The target is a type IV pilus assembly PilZ domain protein from Magnetobacterium.

Target sequence: MKTVAVYPSCVISLKCPECGTIDNVTNEYPPDNDFTLQCPTCTETFLVKLNHRQFFRGTIKGLVAYSLDDIKDPFAISAKSAKAVDISRCGIRLEGKMRYYSEDYEKVGNLLTLLFNIPPNKRLLKVKAEIKRVVIIGDYKFEMGLSFINPDVYIDQAIGTFLMP

Starting minibinder: NNDDPNSPAVKEIKQRLLKKLKKDHPDYDASSEEDRQDVIAEVKLNVIALQQYGFSDKQIIAVLKFLEEQFEITFDYAEMLAN

Modelled complex:
């Protein structure tokens, strides 16, 4: 039985792996589990595997500007910066320098505004995120794990495209 | 569209970036490659923002030349402006 991988969504666009017919499957809710379909054209059955991308992380390079304030540009005086390490649809992992670390600023539960681009795209993205984890790495560096708060559809699509080019 | 490298907007950006970079790099040492690379990385993100705000390549190069003088850095303008 041939297999097709897709995201869970209310409308799933599928290409039959046998004949190439393109068809949509519409559901009231995104499916939770893998399922089988019979192609309406060639009648062959194939497995639809769900890709739960929200946990997949991809390595990303670049600098991320962040602030407790609602900033518009990465050179706002209140902005700090950190290197991106990896990204998923749910969040981003950043590495900062200890010289700029402050216990009250980089603190679990704090809400940050993030400004960054996803290479090679030069569009500057703005998203809110909550600090979920802060870890000191040796003498010079710290790491933050951040969860995105209400990323809009454009940001979610940009991340998804980056993770599955 | 204003392409003037000496416009009030370009002059304001020069001063804002200088202030921000000095705050972020208070012990900056021009003889340190690490210090120079840290400034370059931050300026790269700022160039992306300036391009999105509609500053022309000519205007951005004027900002970069100003920052080269302030930090004793040589930028690769093509790389800084490239997608």

All structures and binding effects here are model predictions, and experiments might show otherwise.

The first candidate changes glutamate 42 to glutamine in the binder's second helix, where the glutamate rests against target Leu63. Does the binder become less sticky?

Prediction: Yes, far less sticky. No reliable bound arrangement emerges, so contacts cannot explain the cost of removing this charge. The starting design remains the reference, the best so far.

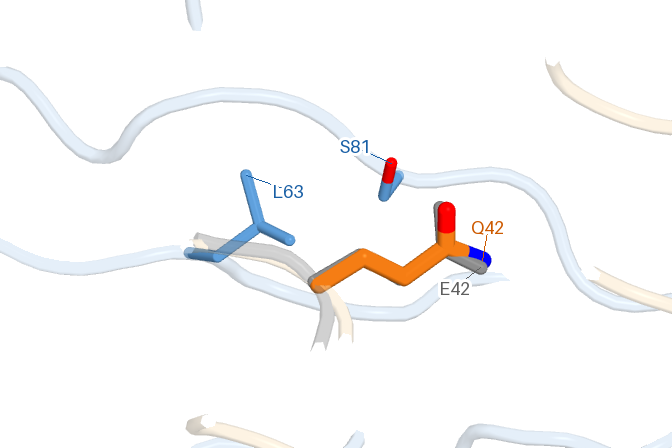
Glutamate 42 to glutamine, overlaid on the earlier design's pose near target Leu63 and Ser81, with the old side chain gray, the new one orange and target residues blue. These views use one predicted model apiece and draw its polar contacts as dashes; the text follows the consensus of the predictions, so the two can differ.

Now pair glutamate 42 to glutamine with leucine 17 to methionine. Leu17, in the first helix, touches target Phe75. Gain, loss, or wash?

Prediction: Gain. Met17 still meets Phe75, and Gln42 meets Leu63. Since glutamine alone fares badly, flexible methionine seems to make the difference, perhaps by fitting the ring better, though it is never tried alone. Both edits enter the reference.

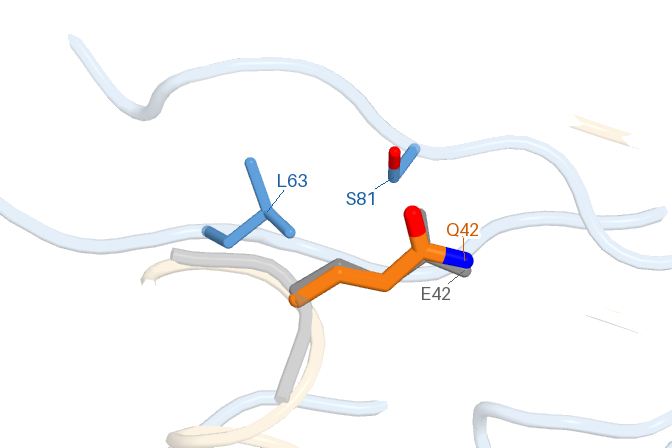
Glutamate 42 to glutamine, beside target Leu63 and Ser81.

Binder Leu50, in the second helix, also leans on target Phe75. What happens to affinity with leucine 50 to tyrosine?

Prediction: Affinity falls sharply. Tyr50 keeps the contact, and binder Lys20 and Asn46 add hydrogen bonds to the target's backbone, but binder Ile13 loses Phe75. The larger ring probably crowds the side chains gathered there.

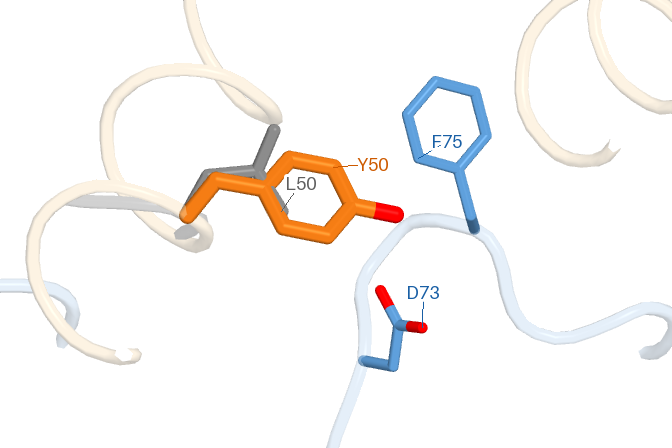
Leucine 50 to tyrosine, with target Asp73 and Phe75.

On the same helix, Ile48 lies against target Asn117, Lys122 and Leu124. Does isoleucine 48 to leucine loosen the binder's hold?

Prediction: Yes, it loosens. Leucine touches the same residues, so the contacts offer no explanation. Isoleucine's branch near the backbone may simply fit better.

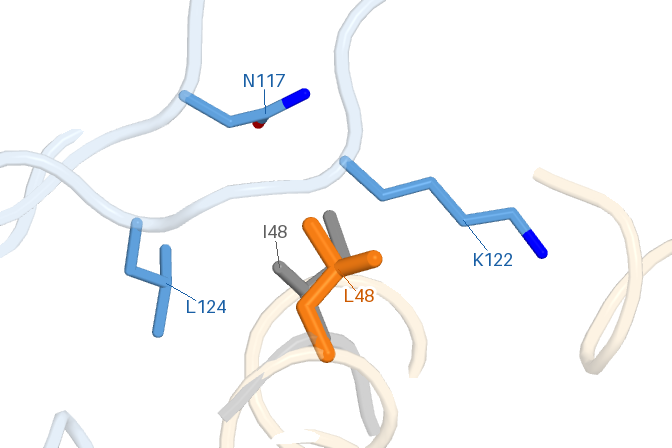
Isoleucine 48 to leucine, among target Asn117, Lys122 and Leu124.

Binder Tyr53, farther along that helix, touches target Asp73 and hydrogen bonds to the backbone of target Lys72. Is tyrosine 53 to phenylalanine a gain, a loss, or a wash?

Prediction: A gain, and the reference takes on Phe53. The hydrogen bond disappears while the ring stays against Asp73. That bond may not have repaid the cost of pulling the hydroxyl away from water.

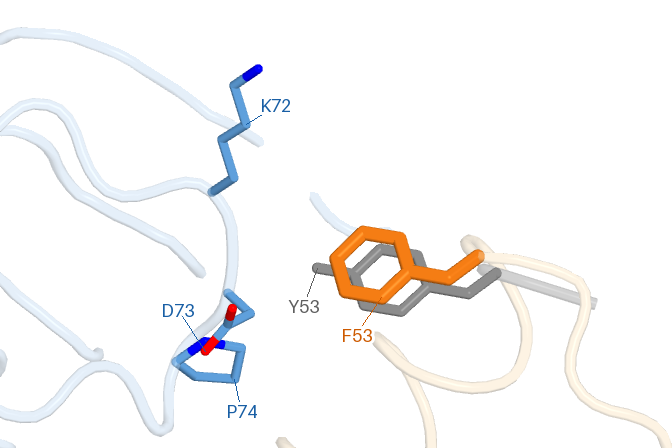
Tyrosine 53 to phenylalanine, near target Lys72, Asp73 and Pro74.

The binder's second helix sets Leu45 against target Leu63, Val64, Ala65 and Pro74. How does affinity respond to leucine 45 to methionine?

Prediction: It drops steeply. Methionine misses Val64, and binder Ile48 loses target Asn117. An unbranched chain probably fills this hydrophobic patch less well.

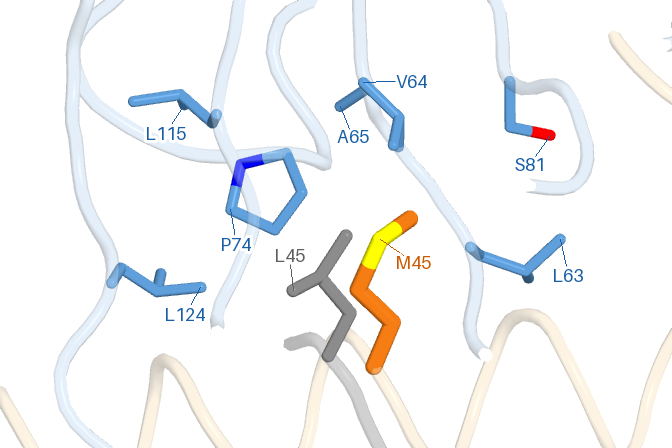
Leucine 45 to methionine, with target residues including Leu63, Val64, Ala65 and Pro74.

Return to binder Phe53, resting on target Asp73. With phenylalanine 53 to methionine, is the binder less sticky?

Prediction: No, about equally sticky. Methionine also reaches Asp73, suggesting that a sizable nonpolar side chain suffices, aromatic or not. The reference keeps phenylalanine.

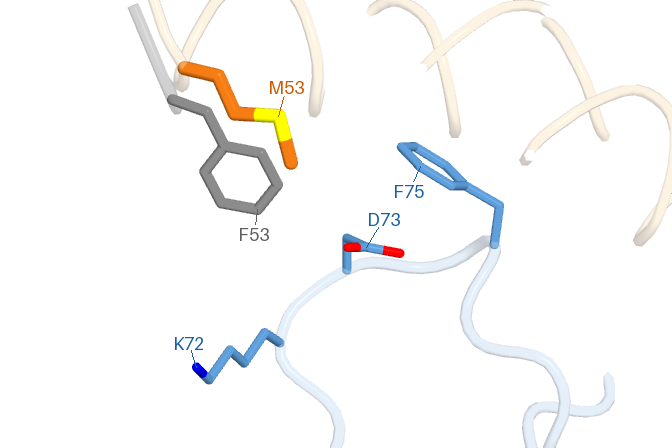
Phenylalanine 53 to methionine, beside target Lys72, Asp73 and Phe75.

The binder has its own Phe75, in a loop with no lasting target contact. A quick check on phenylalanine 75 to leucine: gain, loss, or wash?

Prediction: Gain, so Leu75 joins the reference. It makes no lasting contact either, leaving the result unexplained by the interface. An effect on the binder's own packing is possible.

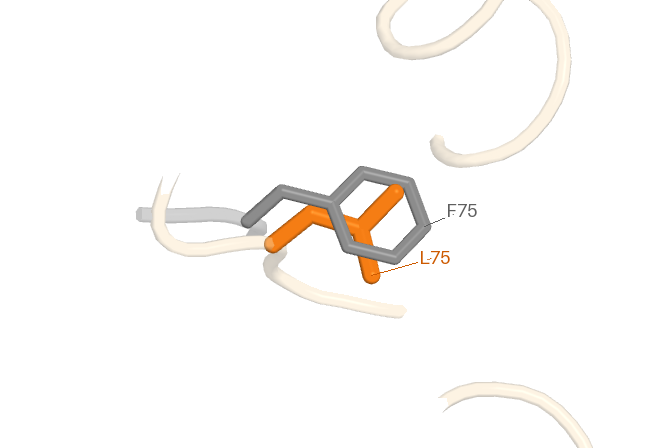
Phenylalanine 75 to leucine in the binder, with no target residue close enough to draw.

Lys20, in the binder's first helix, lies along target Phe75, Ala76, Ile77 and Ala79, and hydrogen bonds to the Ala79 backbone. What does lysine 20 to glutamate do to affinity?

Prediction: Affinity plunges, and the model finds no convincing way to seat the binder. Glutamate is shorter and oppositely charged, and presumably cannot replace lysine as a donor to a backbone carbonyl.

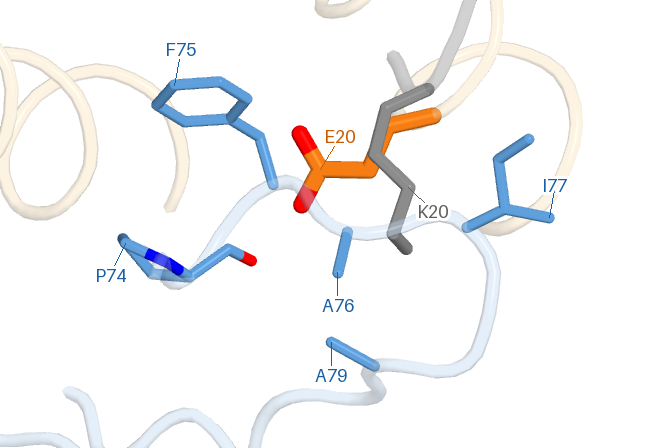
Lysine 20 to glutamate, with target Pro74, Phe75, Ala76, Ile77 and Ala79.

Take the same lysine, stretched along that target loop. Does lysine 20 to phenylalanine weaken the grip?

Prediction: Yes, it weakens. The ring touches Phe75 and Ala79 but gives up Ala76, Ile77 and the hydrogen bond. Binder Lys23 and Asp24 find new hydrogen bonds, while links to target Lys97 and Lys122 are lost. Both replacements suggest that this site needs lysine's reach and its donor tip.

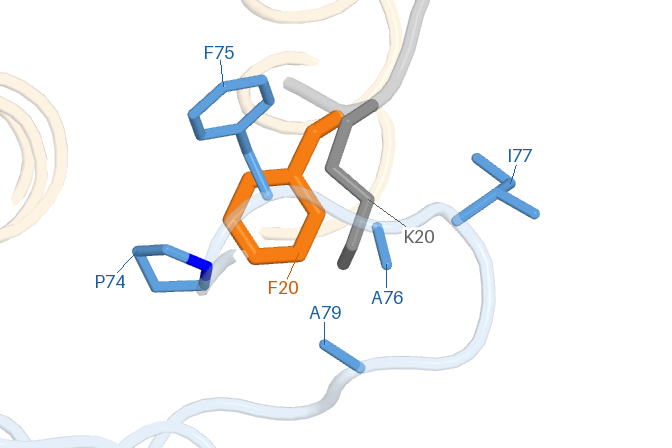
Lysine 20 to phenylalanine, along the target loop from Pro74 to Ala79.

Binder Asn46, in the second helix, borders target Phe75. Where does asparagine 46 to aspartate land: gain, loss, or wash?

Prediction: Wash. Aspartate has nearly the same shape and keeps the contact, so a negative charge appears tolerable. Asn46 stays.

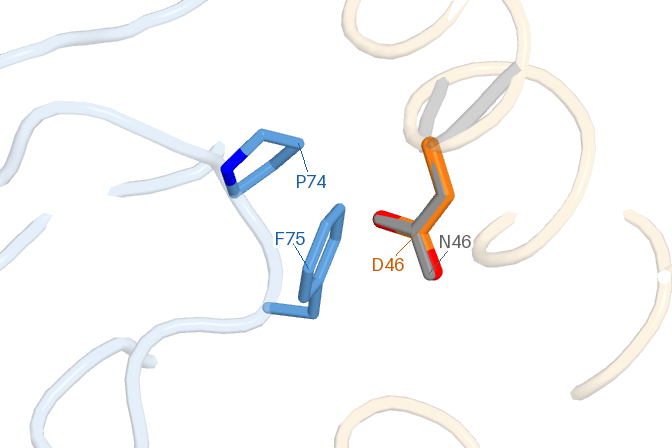
Asparagine 46 to aspartate, near target Pro74 and Phe75.

In the binder's first helix, Lys23 touches target Ile77 and hydrogen bonds to its backbone. What becomes of affinity with lysine 23 to tyrosine?

Prediction: It holds roughly steady. Tyrosine only grazes Ile77 and makes no such bond, so the lysine's contacts probably contribute little. The reference is unchanged.

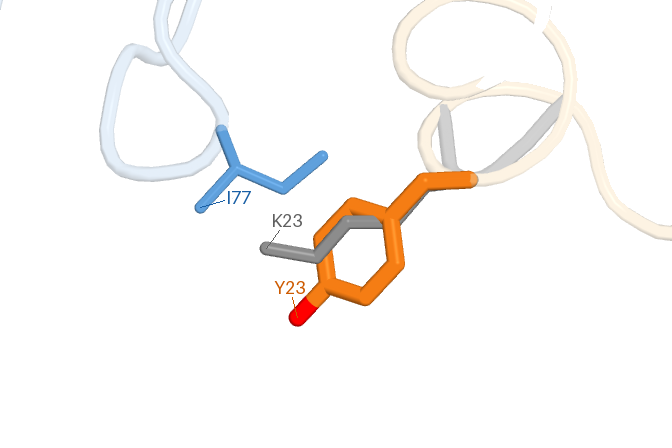
Lysine 23 to tyrosine, beside target Ile77.

Binder Met17 sits against target Phe75. Is the binder less sticky after methionine 17 to tyrosine?

Prediction: Yes, much less. Tyrosine reaches Phe75, but binder Ile13 and Arg16 lose it, and binder Lys19 loses target Ile77. As at position 50, a bulky ring seems to displace its neighbors.

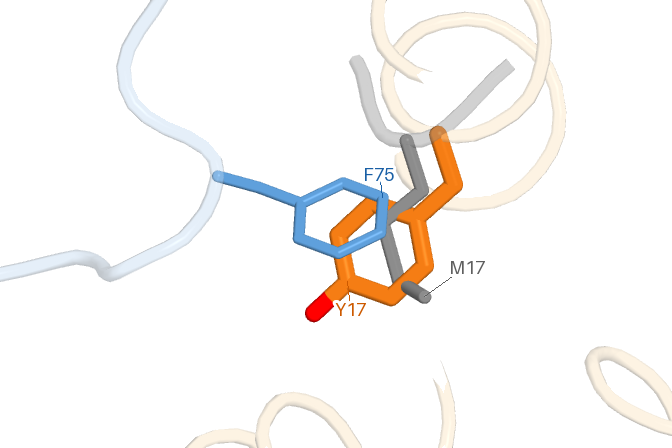
Methionine 17 to tyrosine, against target Phe75.

Asp24, in the binder's first helix, has a backbone hydrogen bond with target Tyr100. Aspartate 24 to asparagine: gain, loss, or wash?

Prediction: Loss. That bond survives, and binder Lys20 and Gln42 add bonds to target Ile77 and Ser81, so the contacts do not account for it. The negative charge itself may matter.

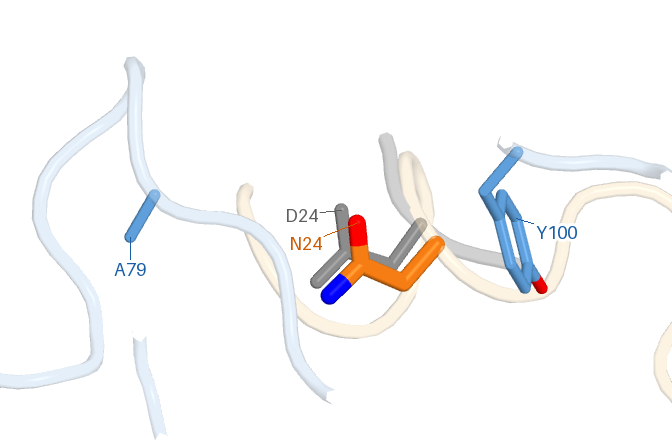
Aspartate 24 to asparagine, with target Ala79 and Tyr100.

In the current reference, Leu45 nestles against target Ala65, Pro74 and Phe116. What happens to affinity with leucine 45 to glutamine?

Prediction: Affinity falls. Glutamine hydrogen bonds to the backbones of target Leu63 and Leu115 and touches Leu63 and Pro74, but leaves Ala65 and Phe116. Binder Ile48 again loses target Asn117. The new bonds apparently cannot replace leucine's branched, nonpolar fit.

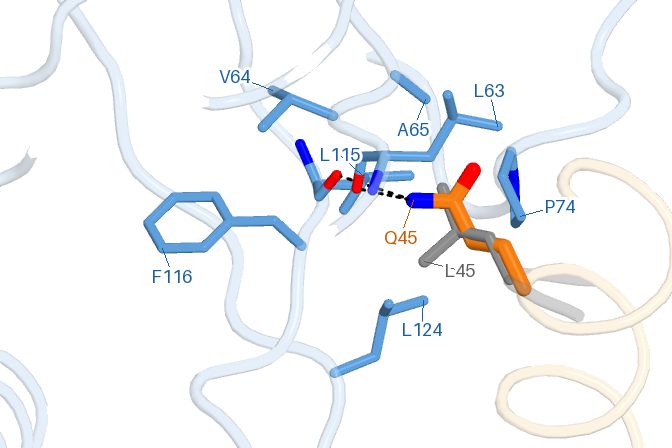
Leucine 45 to glutamine, with target residues including Leu63, Ala65, Pro74, Leu115 and Phe116.

Ala41, in the binder's second helix, only brushes target Leu63. Does alanine 41 to isoleucine make the binder less sticky?

Prediction: Yes, less sticky. Isoleucine makes fuller contact with Leu63, but binder Glu34 loses its salt bridge to target Lys97. The added bulk may nudge the helix out of place.

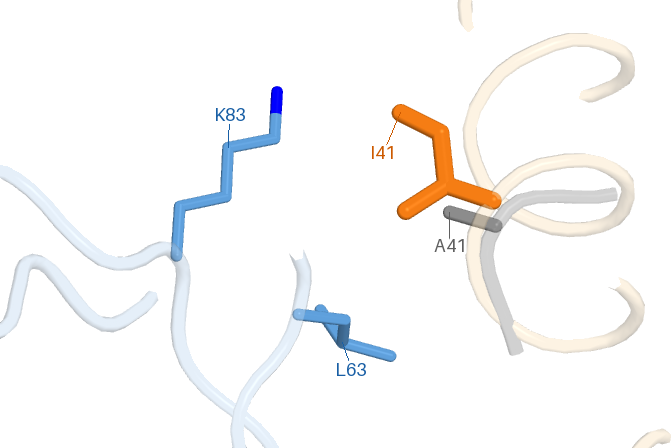
Alanine 41 to isoleucine, near target Leu63 and Lys83.

Back to binder Asn46, alongside target Phe75. Is asparagine 46 to lysine a gain, a loss, or a wash?

Prediction: A large loss. Lysine touches both Pro74 and Phe75. Binder Lys20 gains backbone hydrogen bonds to target Ala76 and Ile77 but stops lying against Ile77 and Ala79, and binder Lys19 loses Ile77 too. Since aspartate is tolerated, lysine's length or positive charge is the likely trouble.

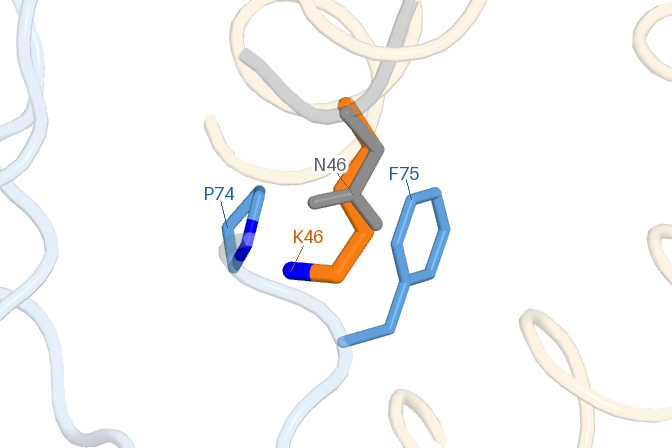
Asparagine 46 to lysine, with target Pro74 and Phe75.

Arg16, in the binder's first helix, forms a salt bridge with target Asp73 and touches target Phe75. How does affinity fare with arginine 16 to tyrosine?

Prediction: It falls a long way. Tyrosine touches Phe75 and Ile77, but the salt bridge is gone, as is a backbone hydrogen bond between binder Met80 and target Lys122. Extra nonpolar contact seems a poor substitute for the charge pair.

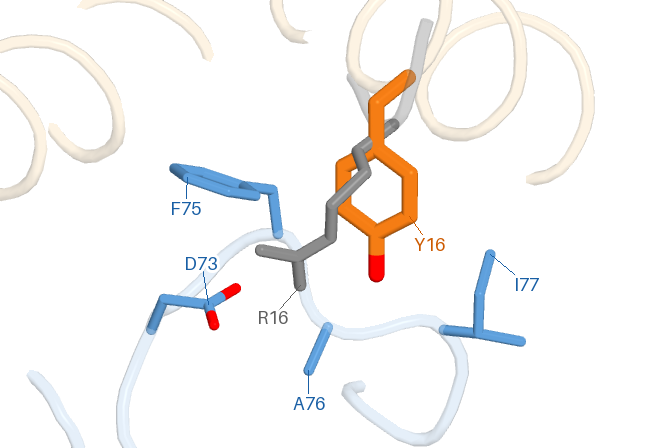
Arginine 16 to tyrosine, with target Asp73, Phe75, Ala76 and Ile77.

The best design overall carries leucine 17 to methionine, glutamate 42 to glutamine, tyrosine 53 to phenylalanine and phenylalanine 75 to leucine. It is predicted to bind far better than the starting design, with a confidently modelled interface.

Final sequence: NNDDPNSPAVKEIKQRMLKKLKKDHPDYDASSEEDRQDVIAQVKLNVIALQQFGFSDKQIIAVLKFLEEQFEITLDYAEMLAN

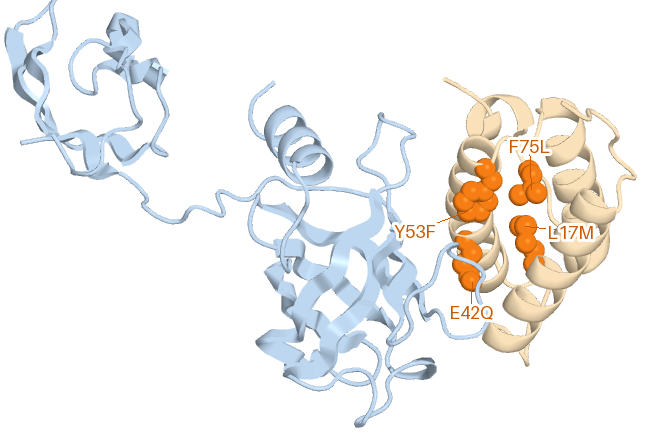
The whole final complex, with the target pale blue, the binder pale orange and side chains that differ from the start as orange spheres.

So what does this target want? The predictions favor a close fit around its Phe75, supplied by binder Ile13, Arg16, Met17, Lys20, Asn46 and Leu50. That means flexible methionine at 17, leucine at 50 and a short polar side chain at 46. They also favor arginine at 16 to pair with target Asp73, and lysine at 20 to follow the target loop and bond to its backbone.

Elsewhere on the binder, the predictions prefer branched, nonpolar Leu45 and Ile48, small Ala41, acidic Asp24, and phenylalanine or methionine at 53. Leucine is preferred at 75, away from the interface, while position 23 seems forgiving. Gln42 is supported only alongside Met17.

The modelled results argue against tyrosine at 16, 17 or 50, glutamate or phenylalanine at 20, lysine at 46, and trading nonpolar fit at 45 for hydrogen bonds. Before counting a new contact as progress, ask what the neighboring residues give up for it.